# Fitting a nanobody to the active-site face of thioredoxin

How does a binder grip a surface that mixes exposed hydrophobic side chains, backbone groups in need of hydrogen bonds, and scattered charges? This is the problem posed by the loops and helices around the active site of thioredoxin from Actinomadura sp. KC06.

Target sequence: MADETIVDVTSANYAQVMEMSNTKPVVLNFTAGWCHWCQVQKPYLQRYHDEDAGAWVWARVDVDRNPSIMRQYGVRGIPALVSVRKGSEYGSRFVGFDPSSPEALRAWLTNVIRNY

Starting nanobody (VHH): QVQLQESGGGLVQAGGSLRLSCAASGITIKDNPMAWYRQTPGKQRERIAIIKSDGSASYVDSVKGRFTISRDDAKNTMYLQMNSLIPEDTAVYYCNLAVRLDFFYFFFWGRGTQVTVSS

The predicted pose of the binder on its target:
Amino acid sequence: MADETIVDVTSANYAQVMEMSNTKPVVLNFTAGWCHWCQVQKPYLQRYHDEDAGAWVWARVDVDRNPSIMRQYGVRGIPALVSVRKGSEYGSRFVGFDPSSPEALRAWLTNVIRNY
Amino acid sequence: QVQLQESGGGLVQAGGSLRLSCAASGITIKDNPMAWYRQTPGKQRERIAIIKSDGSASYVDSVKGRFTISRDDAKNTMYLQMNSLIPEDTAVYYCNLAVRLDFFYFFFWGRGTQVTVSS
Repeated sequence: MADETIVDVTSANYAQVMEMSNTKPVVLNFTAGWCHWCQVQKPYLQRYHDEDAGAWVWARVDVDRNPSIMRQYGVRGIPALVSVRKGSEYGSRFVGFDPSSPEALRAWLTNVIRNY
Repeated sequence: QVQLQESGGGLVQAGGSLRLSCAASGITIKDNPMAWYRQTPGKQRERIAIIKSDGSASYVDSVKGRFTISRDDAKNTMYLQMNSLIPEDTAVYYCNLAVRLDFFYFFFWGRGTQVTVSS
């Protein structure tokens, strides 16, 4: 999908993704295909990203291919969401995903937008 | 306290074989995926093989057919059989354990073991 606000992060495009954080929040989504909780979270991330109409960049970091980015942020497990503005992490992180309480993720994303 | 200890690294001539082991203590590997990563000089660390709790495995193209990942849950140990080694396999090899928790996977890493393949 060529949506400008959904990007698969690599070492090659990392600097460009950080530049996107100069105009709107970048949400780094540390994830993997084998991660059950990541896959359960994904449709909620898609729904909320659609609802937010491009107000934040969904920047997906596959930890199998990008363990160095994971280490750079000190992320020790997945799923994990880290928000970035102007090249720097801000706010709290969202770690794990309880599918019985998807509203926690909705609220976290709302705060990411509001506190940018 | 969880600890992952790699062993079996060393110097080997091209065309040779090594078997790496990763012994876990303080936590069981049962029901948790495990992987081998390597970091070559001047390059980023990469996952080269993963084995799921059911024994299914997958590999990056550069090692397919030459390396075999396996696990022995009773001995709490993961292995990497490395055959037909080439100088490009020279790297530090790291063991990784992803522990399944409620709503989250927590990662543990070994310290790494050096593999050096001479031409």

Residues are numbered sequentially along each chain, not by an antibody scheme. All structures and binding effects here are computed, not measured.

In the starting model, the nanobody's third hypervariable loop, CDR3, runs along the target loops containing Trp34, Ile78 and Phe97. CDR1 and CDR2 also reach target Trp34, while the framework meets target Asp64, Pro67 and Ser68. Each variant is made from, and compared with, the best design so far, called the template.

## 1. Pro33Ile

Pro33Ile, in CDR1, is predicted to improve binding. Both side chains rest against target Trp34, but isoleucine may fit the indole better or allow the loop more freedom. Elsewhere, binder Arg47 gains a backbone hydrogen bond with target Asp64, binder Trp109 meets target Pro67, and binder Arg100 leaves target His36. This variant becomes the template.

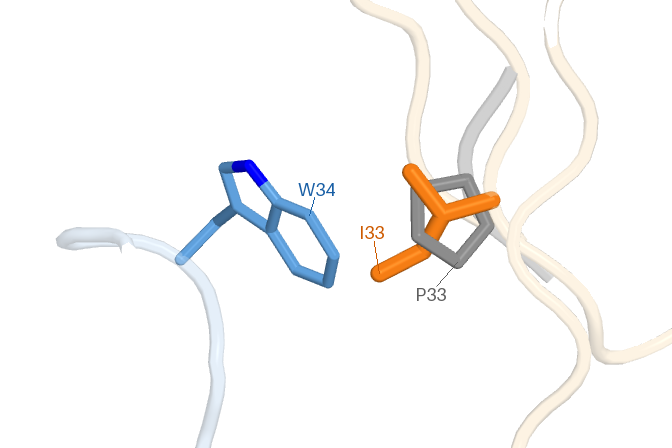
Pro33Ile beside target Trp34, with the old side chain in gray, the new one in orange and the target in blue. The close-ups each come from a single predicted structure, whose polar contacts are dashed; some don't hold up in repeat predictions, and the text doesn't count them.

## 2. Phe104Leu + Tyr105Thr

The CDR3 pair Phe104Leu + Tyr105Thr ranks far lower and is discarded. Binder Phe104 covers target Gly77, Ile78, Val95 and Gly96, whereas leucine reaches only Gly77. Binder Thr105 keeps the backbone hydrogen bond to target Ile78 and the contact with Trp34, but gives up Cys35 and Trp37. Lost ring surface probably explains the drop, though the two mutations cannot be judged separately.

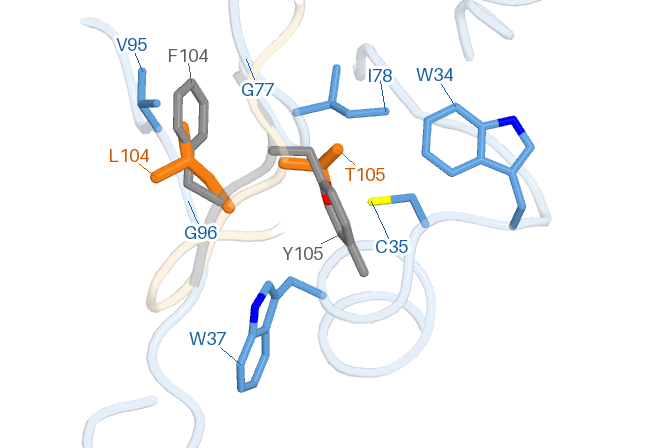
Phe104Leu + Tyr105Thr among target Trp34, Cys35, Trp37, Gly77, Ile78, Val95 and Gly96.

## 3. Phe107Met

Phe107Met, late in CDR3, underperforms in silico. Like phenylalanine, methionine touches target Trp34, Val63, Met70 and Ile78 and pairs its backbone with Arg76. Binder Tyr37 even gains a hydrogen bond to target Asp64. The contacts alone do not explain the loss, but a rigid ring may fill this hydrophobic patch better than a flexible chain. The template keeps Phe107.

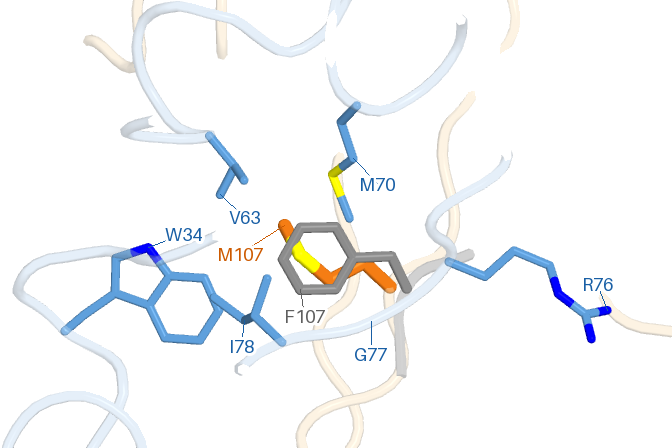
Phe107Met with target Trp34, Val63, Met70, Arg76 and Ile78.

## 4. Phe104Arg

Phe104Arg is computed to be strongly unfavorable and is dropped. Where the ring lies against target Gly77, Ile78, Val95 and Gly96, arginine only grazes the surface. New contacts from binder Phe107 to target Arg76 and Gly77 do not compensate. Glycines leave flat stretches of backbone exposed, which likely suit a ring better than a charge that prefers water.

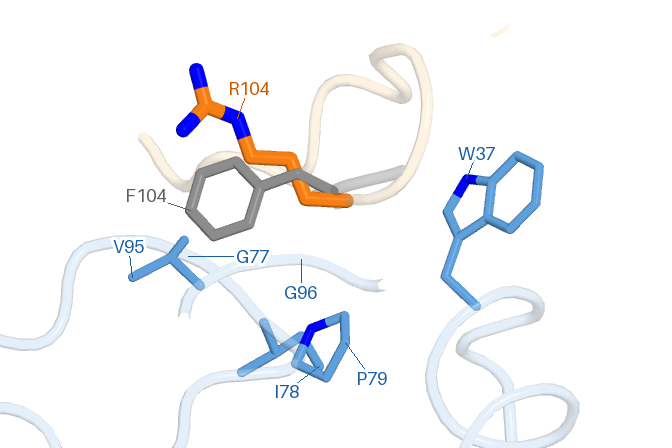
Phe104Arg near target Trp37, Gly77, Ile78, Pro79, Val95 and Gly96.

## 5. Lys52Met + Phe104Tyr

Lys52Met + Phe104Tyr outperforms the template in silico. In CDR2, lysine and methionine alike merely brush target Trp34. In CDR3, tyrosine preserves the packing on target Gly77, Ile78, Val95 and Gly96. With the contacts unchanged, the cause is uncertain: removing a charge near the indole could help, as could adding a hydroxyl to the ring. Both mutations are carried forward.

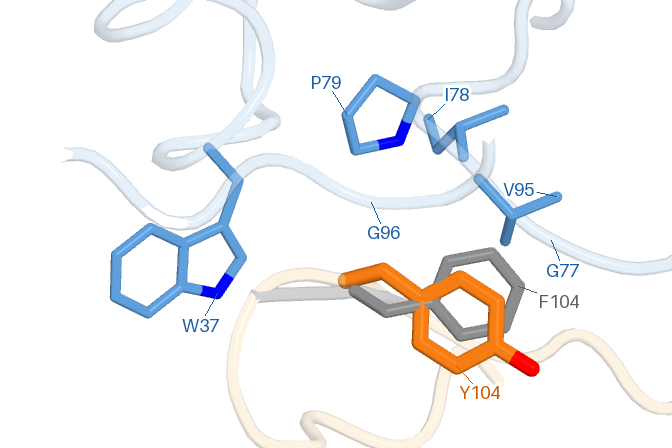
Phe104Tyr near target Trp37, Gly77, Ile78, Pro79, Val95 and Gly96.

## 6. Tyr105Ile + Phe106Val

Tyr105Ile + Phe106Val is predicted to diminish binding sharply, so the template stands. Isoleucine retains target Trp34 and Cys35 and the backbone bond to Ile78, but trades packing on Trp37 for packing on Ile78. Valine hardly reaches target Arg76, on which the phenylalanine rests. The framework contacts gained in variant 1 also disappear. These shorter, branched side chains seem unable to span what the rings cover.

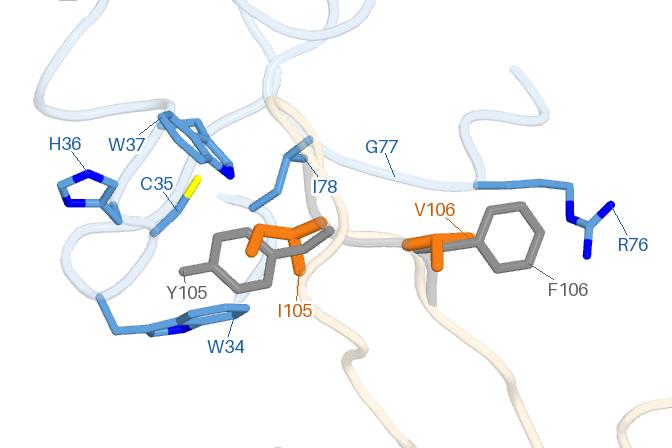
Tyr105Ile + Phe106Val with target Trp34, Cys35, Trp37, Arg76 and Ile78.

## 7. Phe106Leu

With Phe106Leu, the design ranks about the same. Leucine leans on target Arg76 as phenylalanine does, suggesting that this CDR3 position needs some nonpolar reach but not necessarily a ring. The template retains Phe106.

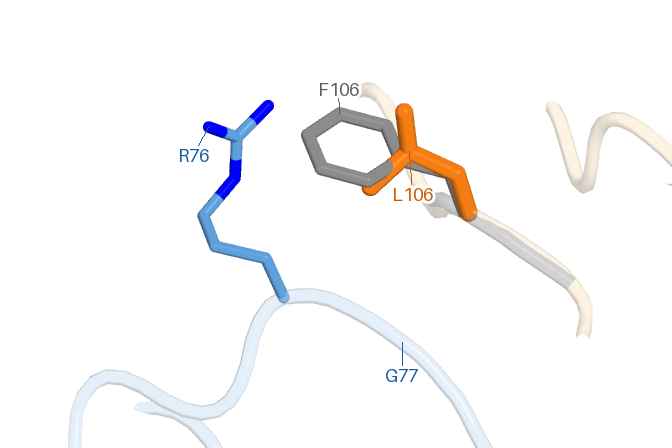
Phe106Leu beside target Arg76 and Gly77.

## 8. Phe103Leu + Tyr105Arg

Phe103Leu + Tyr105Arg underperforms by a wide margin in silico and is set aside. In the template, Phe103 contacts target Trp37, Phe97, Asp98 and Pro99 and pairs its backbone with Phe97, while binder Tyr105 also touches target Trp37. The variant cannot be placed reliably, so its contacts are unknown. Removing both rings from that tryptophan while adding a charge is a plausible cause.

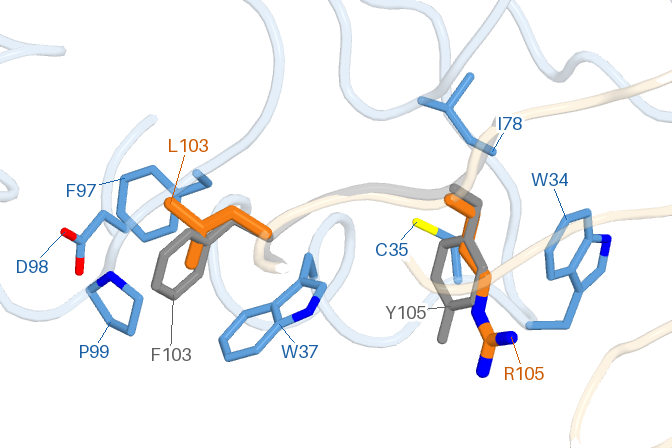
Phe103Leu + Tyr105Arg with target Trp34, Cys35, Trp37, Ile78, Phe97, Asp98 and Pro99.

## 9. Tyr104Arg

Tyr104Arg is predicted to impair binding severely. Of the tyrosine's target partners Gly77, Ile78, Val95 and Gly96, arginine keeps only Val95, and binder Trp109 loses target Pro67. This echoes variant 4 and supports the inference that the patch prefers a flat, uncharged side chain. Tyr104 stays in the template.

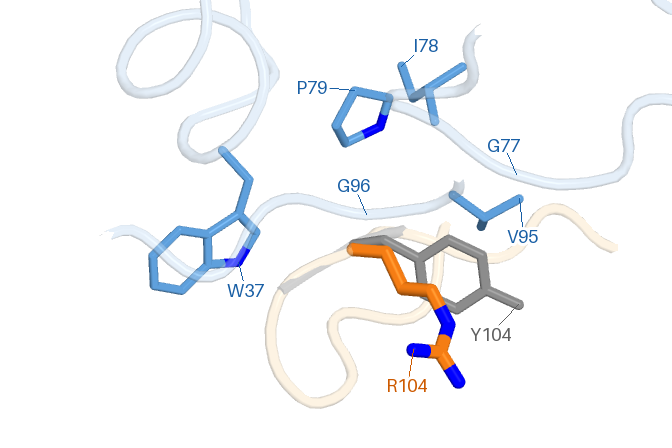
Tyr104Arg near target Trp37, Gly77, Ile78, Pro79, Val95 and Gly96.

## 10. Tyr104Phe + Phe107Ala

Tyr104Phe + Phe107Ala ranks much lower and is not kept. Alanine preserves the backbone bond to target Arg76 but loses the packing on Trp34, Val63, Met70 and Ile78. Binder Phe104 now contacts only target Val95. The framework loosens at target Ser11 and Pro67 and exchanges one hydrogen bond to Asp64 for another. Because Phe104 serves in earlier templates, the vacancy at binder position 107 is the likelier main cause.

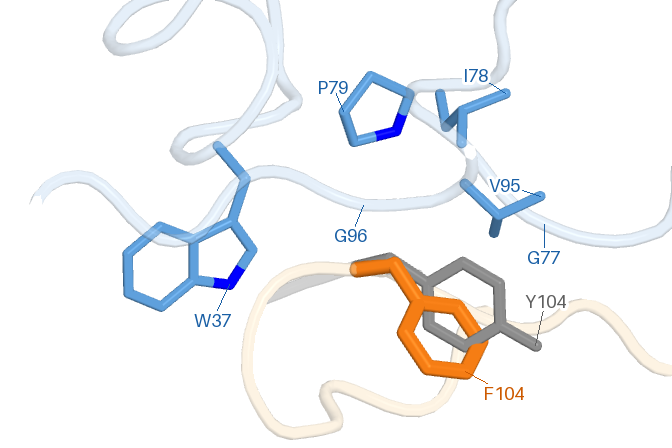
Tyr104Phe near target Trp37, Gly77, Ile78, Pro79, Val95 and Gly96.

## 11. Phe103Met + Tyr105Lys

The pair Phe103Met + Tyr105Lys is computed to be highly unfavorable, leaving the template unchanged. Both original rings pack against target Trp37, and no trustworthy binding geometry emerges for their replacements. Flexible chains may cover this surface poorly, and lysine would bring a charge to the nonpolar face of target Trp34 and Cys35.

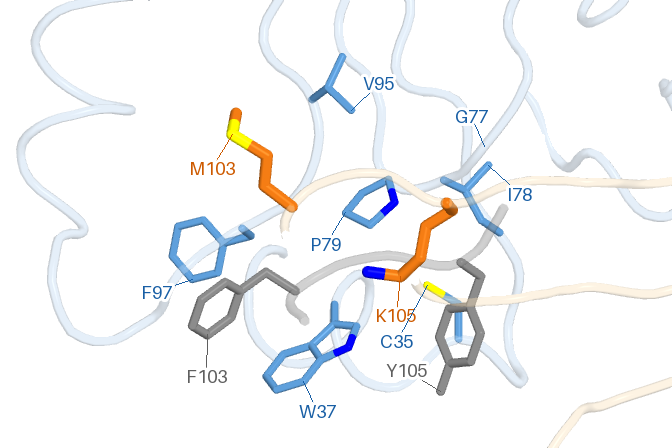
Phe103Met + Tyr105Lys laid onto the template's pose, with target Cys35, Trp37, Ile78, Val95 and Phe97.

## 12. Arg100Asn + Tyr105Asp

Arg100Asn + Tyr105Asp ranks far below the template and is discarded. Binder Arg100 only skims target His36 and Trp37, whereas binder Tyr105 sits against target Trp34, Cys35 and Trp37. The new complex is too uncertain to read. Aspartate is the stronger suspect, since it removes a ring and a carboxylate is costly to strip of water.

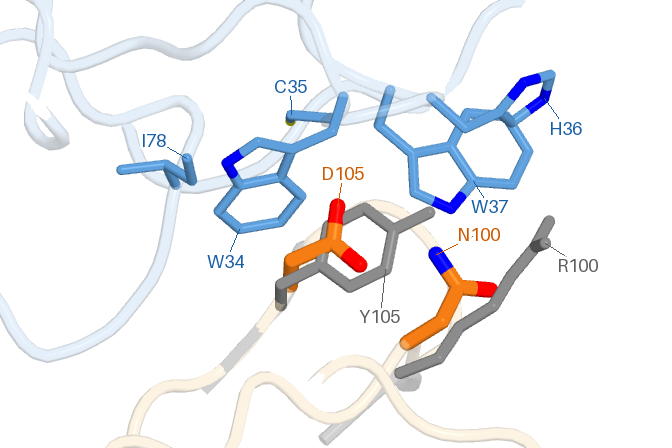
Arg100Asn + Tyr105Asp with target Trp34, Cys35, His36, Trp37 and Ile78.

## 13. Leu101Ile

Leu101Ile is computed to be roughly neutral. The leucine's backbone hydrogen-bonds to target Trp37. Isoleucine makes no lasting contact, but the backbone of binder Asp102 takes over the bond, which may explain the even result. The template keeps Leu101.

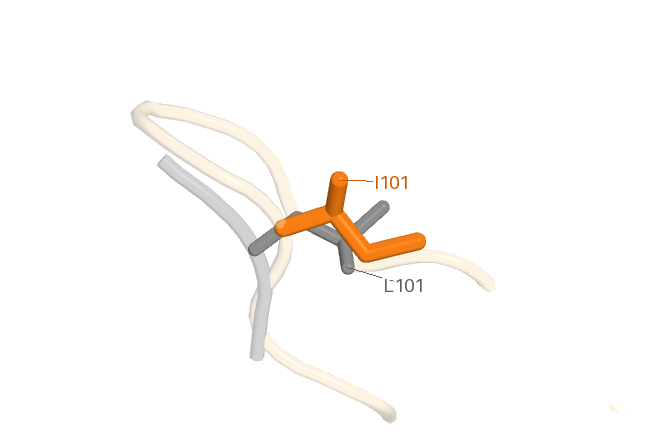
Leu101Ile, with no target residue close enough to be drawn.

## 14. Tyr105Asp + Phe107Lys

Tyr105Asp + Phe107Lys is predicted to diminish binding greatly and is not adopted. The template's rings share target Trp34 and together cover Cys35, Trp37, Val63, Met70 and Ile78. The variant has no dependable modelled position, probably because both rings give way to charges facing a hydrophobic surface.

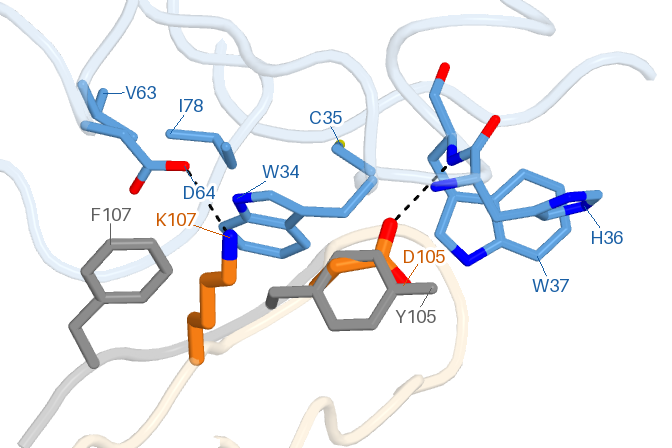
Tyr105Asp + Phe107Lys with target Trp34, Cys35, Trp37, Val63, Asp64 and Ile78.

## 15. Arg100Glu + Asp102Gly

Arg100Glu + Asp102Gly is predicted to boost binding. In the template, Arg100 makes only glancing contact with target His36 and Trp37, and binder Asp102 has no steady partner. Now glutamate hydrogen-bonds to target Trp37, as does the glycine's backbone. A carboxylate can accept a hydrogen bond, unlike arginine's side chain, and glycine may let CDR3 turn more easily. Neither mutation is tested alone, and both enter the template.

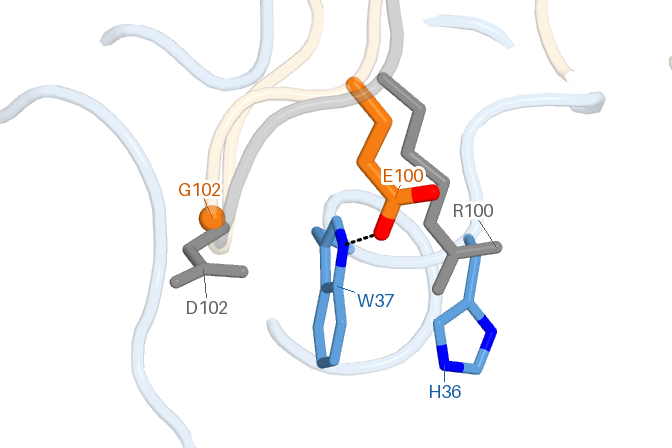
Arg100Glu + Asp102Gly beside target His36 and Trp37.

## 16. Phe106Leu + Phe107Leu

Phe106Leu + Phe107Leu underperforms in silico, and the template stands. Binder Leu106 still rests on target Arg76. Binder Leu107 holds target Trp34, Met70 and the backbone bond to Arg76, but loses Val63 and Ile78, and the framework contacts shift as in variant 10. Since Phe106Leu alone is about neutral in variant 7, incomplete filling by Leu107 is the probable cause.

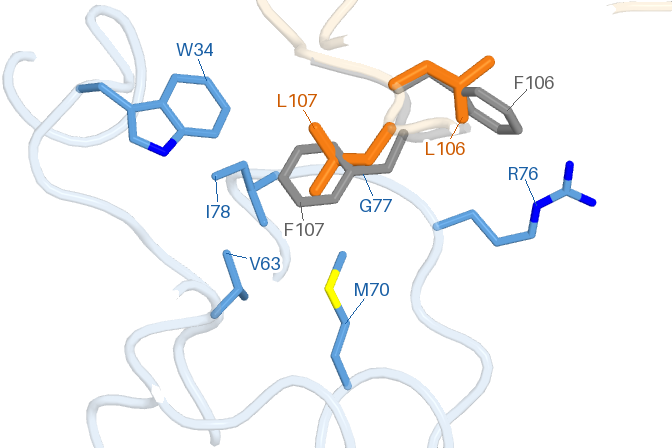
Phe106Leu + Phe107Leu with target Trp34, Val63, Met70, Arg76 and Ile78.

## What this target wants from a binder

The best design carries Pro33Ile + Lys52Met + Arg100Glu + Asp102Gly + Phe104Tyr. It ranks far higher than the starting nanobody, and its interface is predicted with confidence.

Final sequence: QVQLQESGGGLVQAGGSLRLSCAASGITIKDNIMAWYRQTPGKQRERIAIIMSDGSASYVDSVKGRFTISRDDAKNTMYLQMNSLIPEDTAVYYCNLAVELGFYYFFFWGRGTQVTVSS

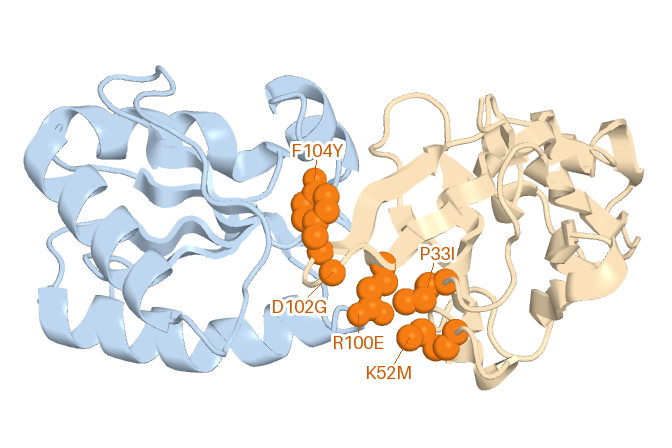
The whole final complex, with the target in pale blue, the binder in pale orange and the side chains that differ from the start as orange spheres.

The predictions favor an aromatic CDR3 whose backbone pairs with target Arg76, Ile78 and Phe97. Single mutations give the clearest evidence: binder position 107 prefers phenylalanine to methionine, and position 104 strongly prefers a ring to arginine. In the final model, binder Tyr104 also hydrogen-bonds to the backbone of target Gly77. Binder Phe103 and Tyr105 appear important too, although they are only ever changed in double mutants. Position 106 tolerates leucine, and position 101 isoleucine.

Around this core, the predictions favor binder Ile33 against target Trp34, and binder Glu100 with Gly102 beside target Trp37. The contribution of binder Met52 remains unresolved. The framework adds packing on target Pro67 and salt bridges from binder Glu46 and Arg47 to target Arg65 and Asp64, respectively. Charge thus seems to belong at the edges, where it can find polar partners. What the predictions disfavor is a charged or smaller side chain in place of the rings at binder positions 103, 104, 105 and 107, even when the backbone hydrogen bonds survive.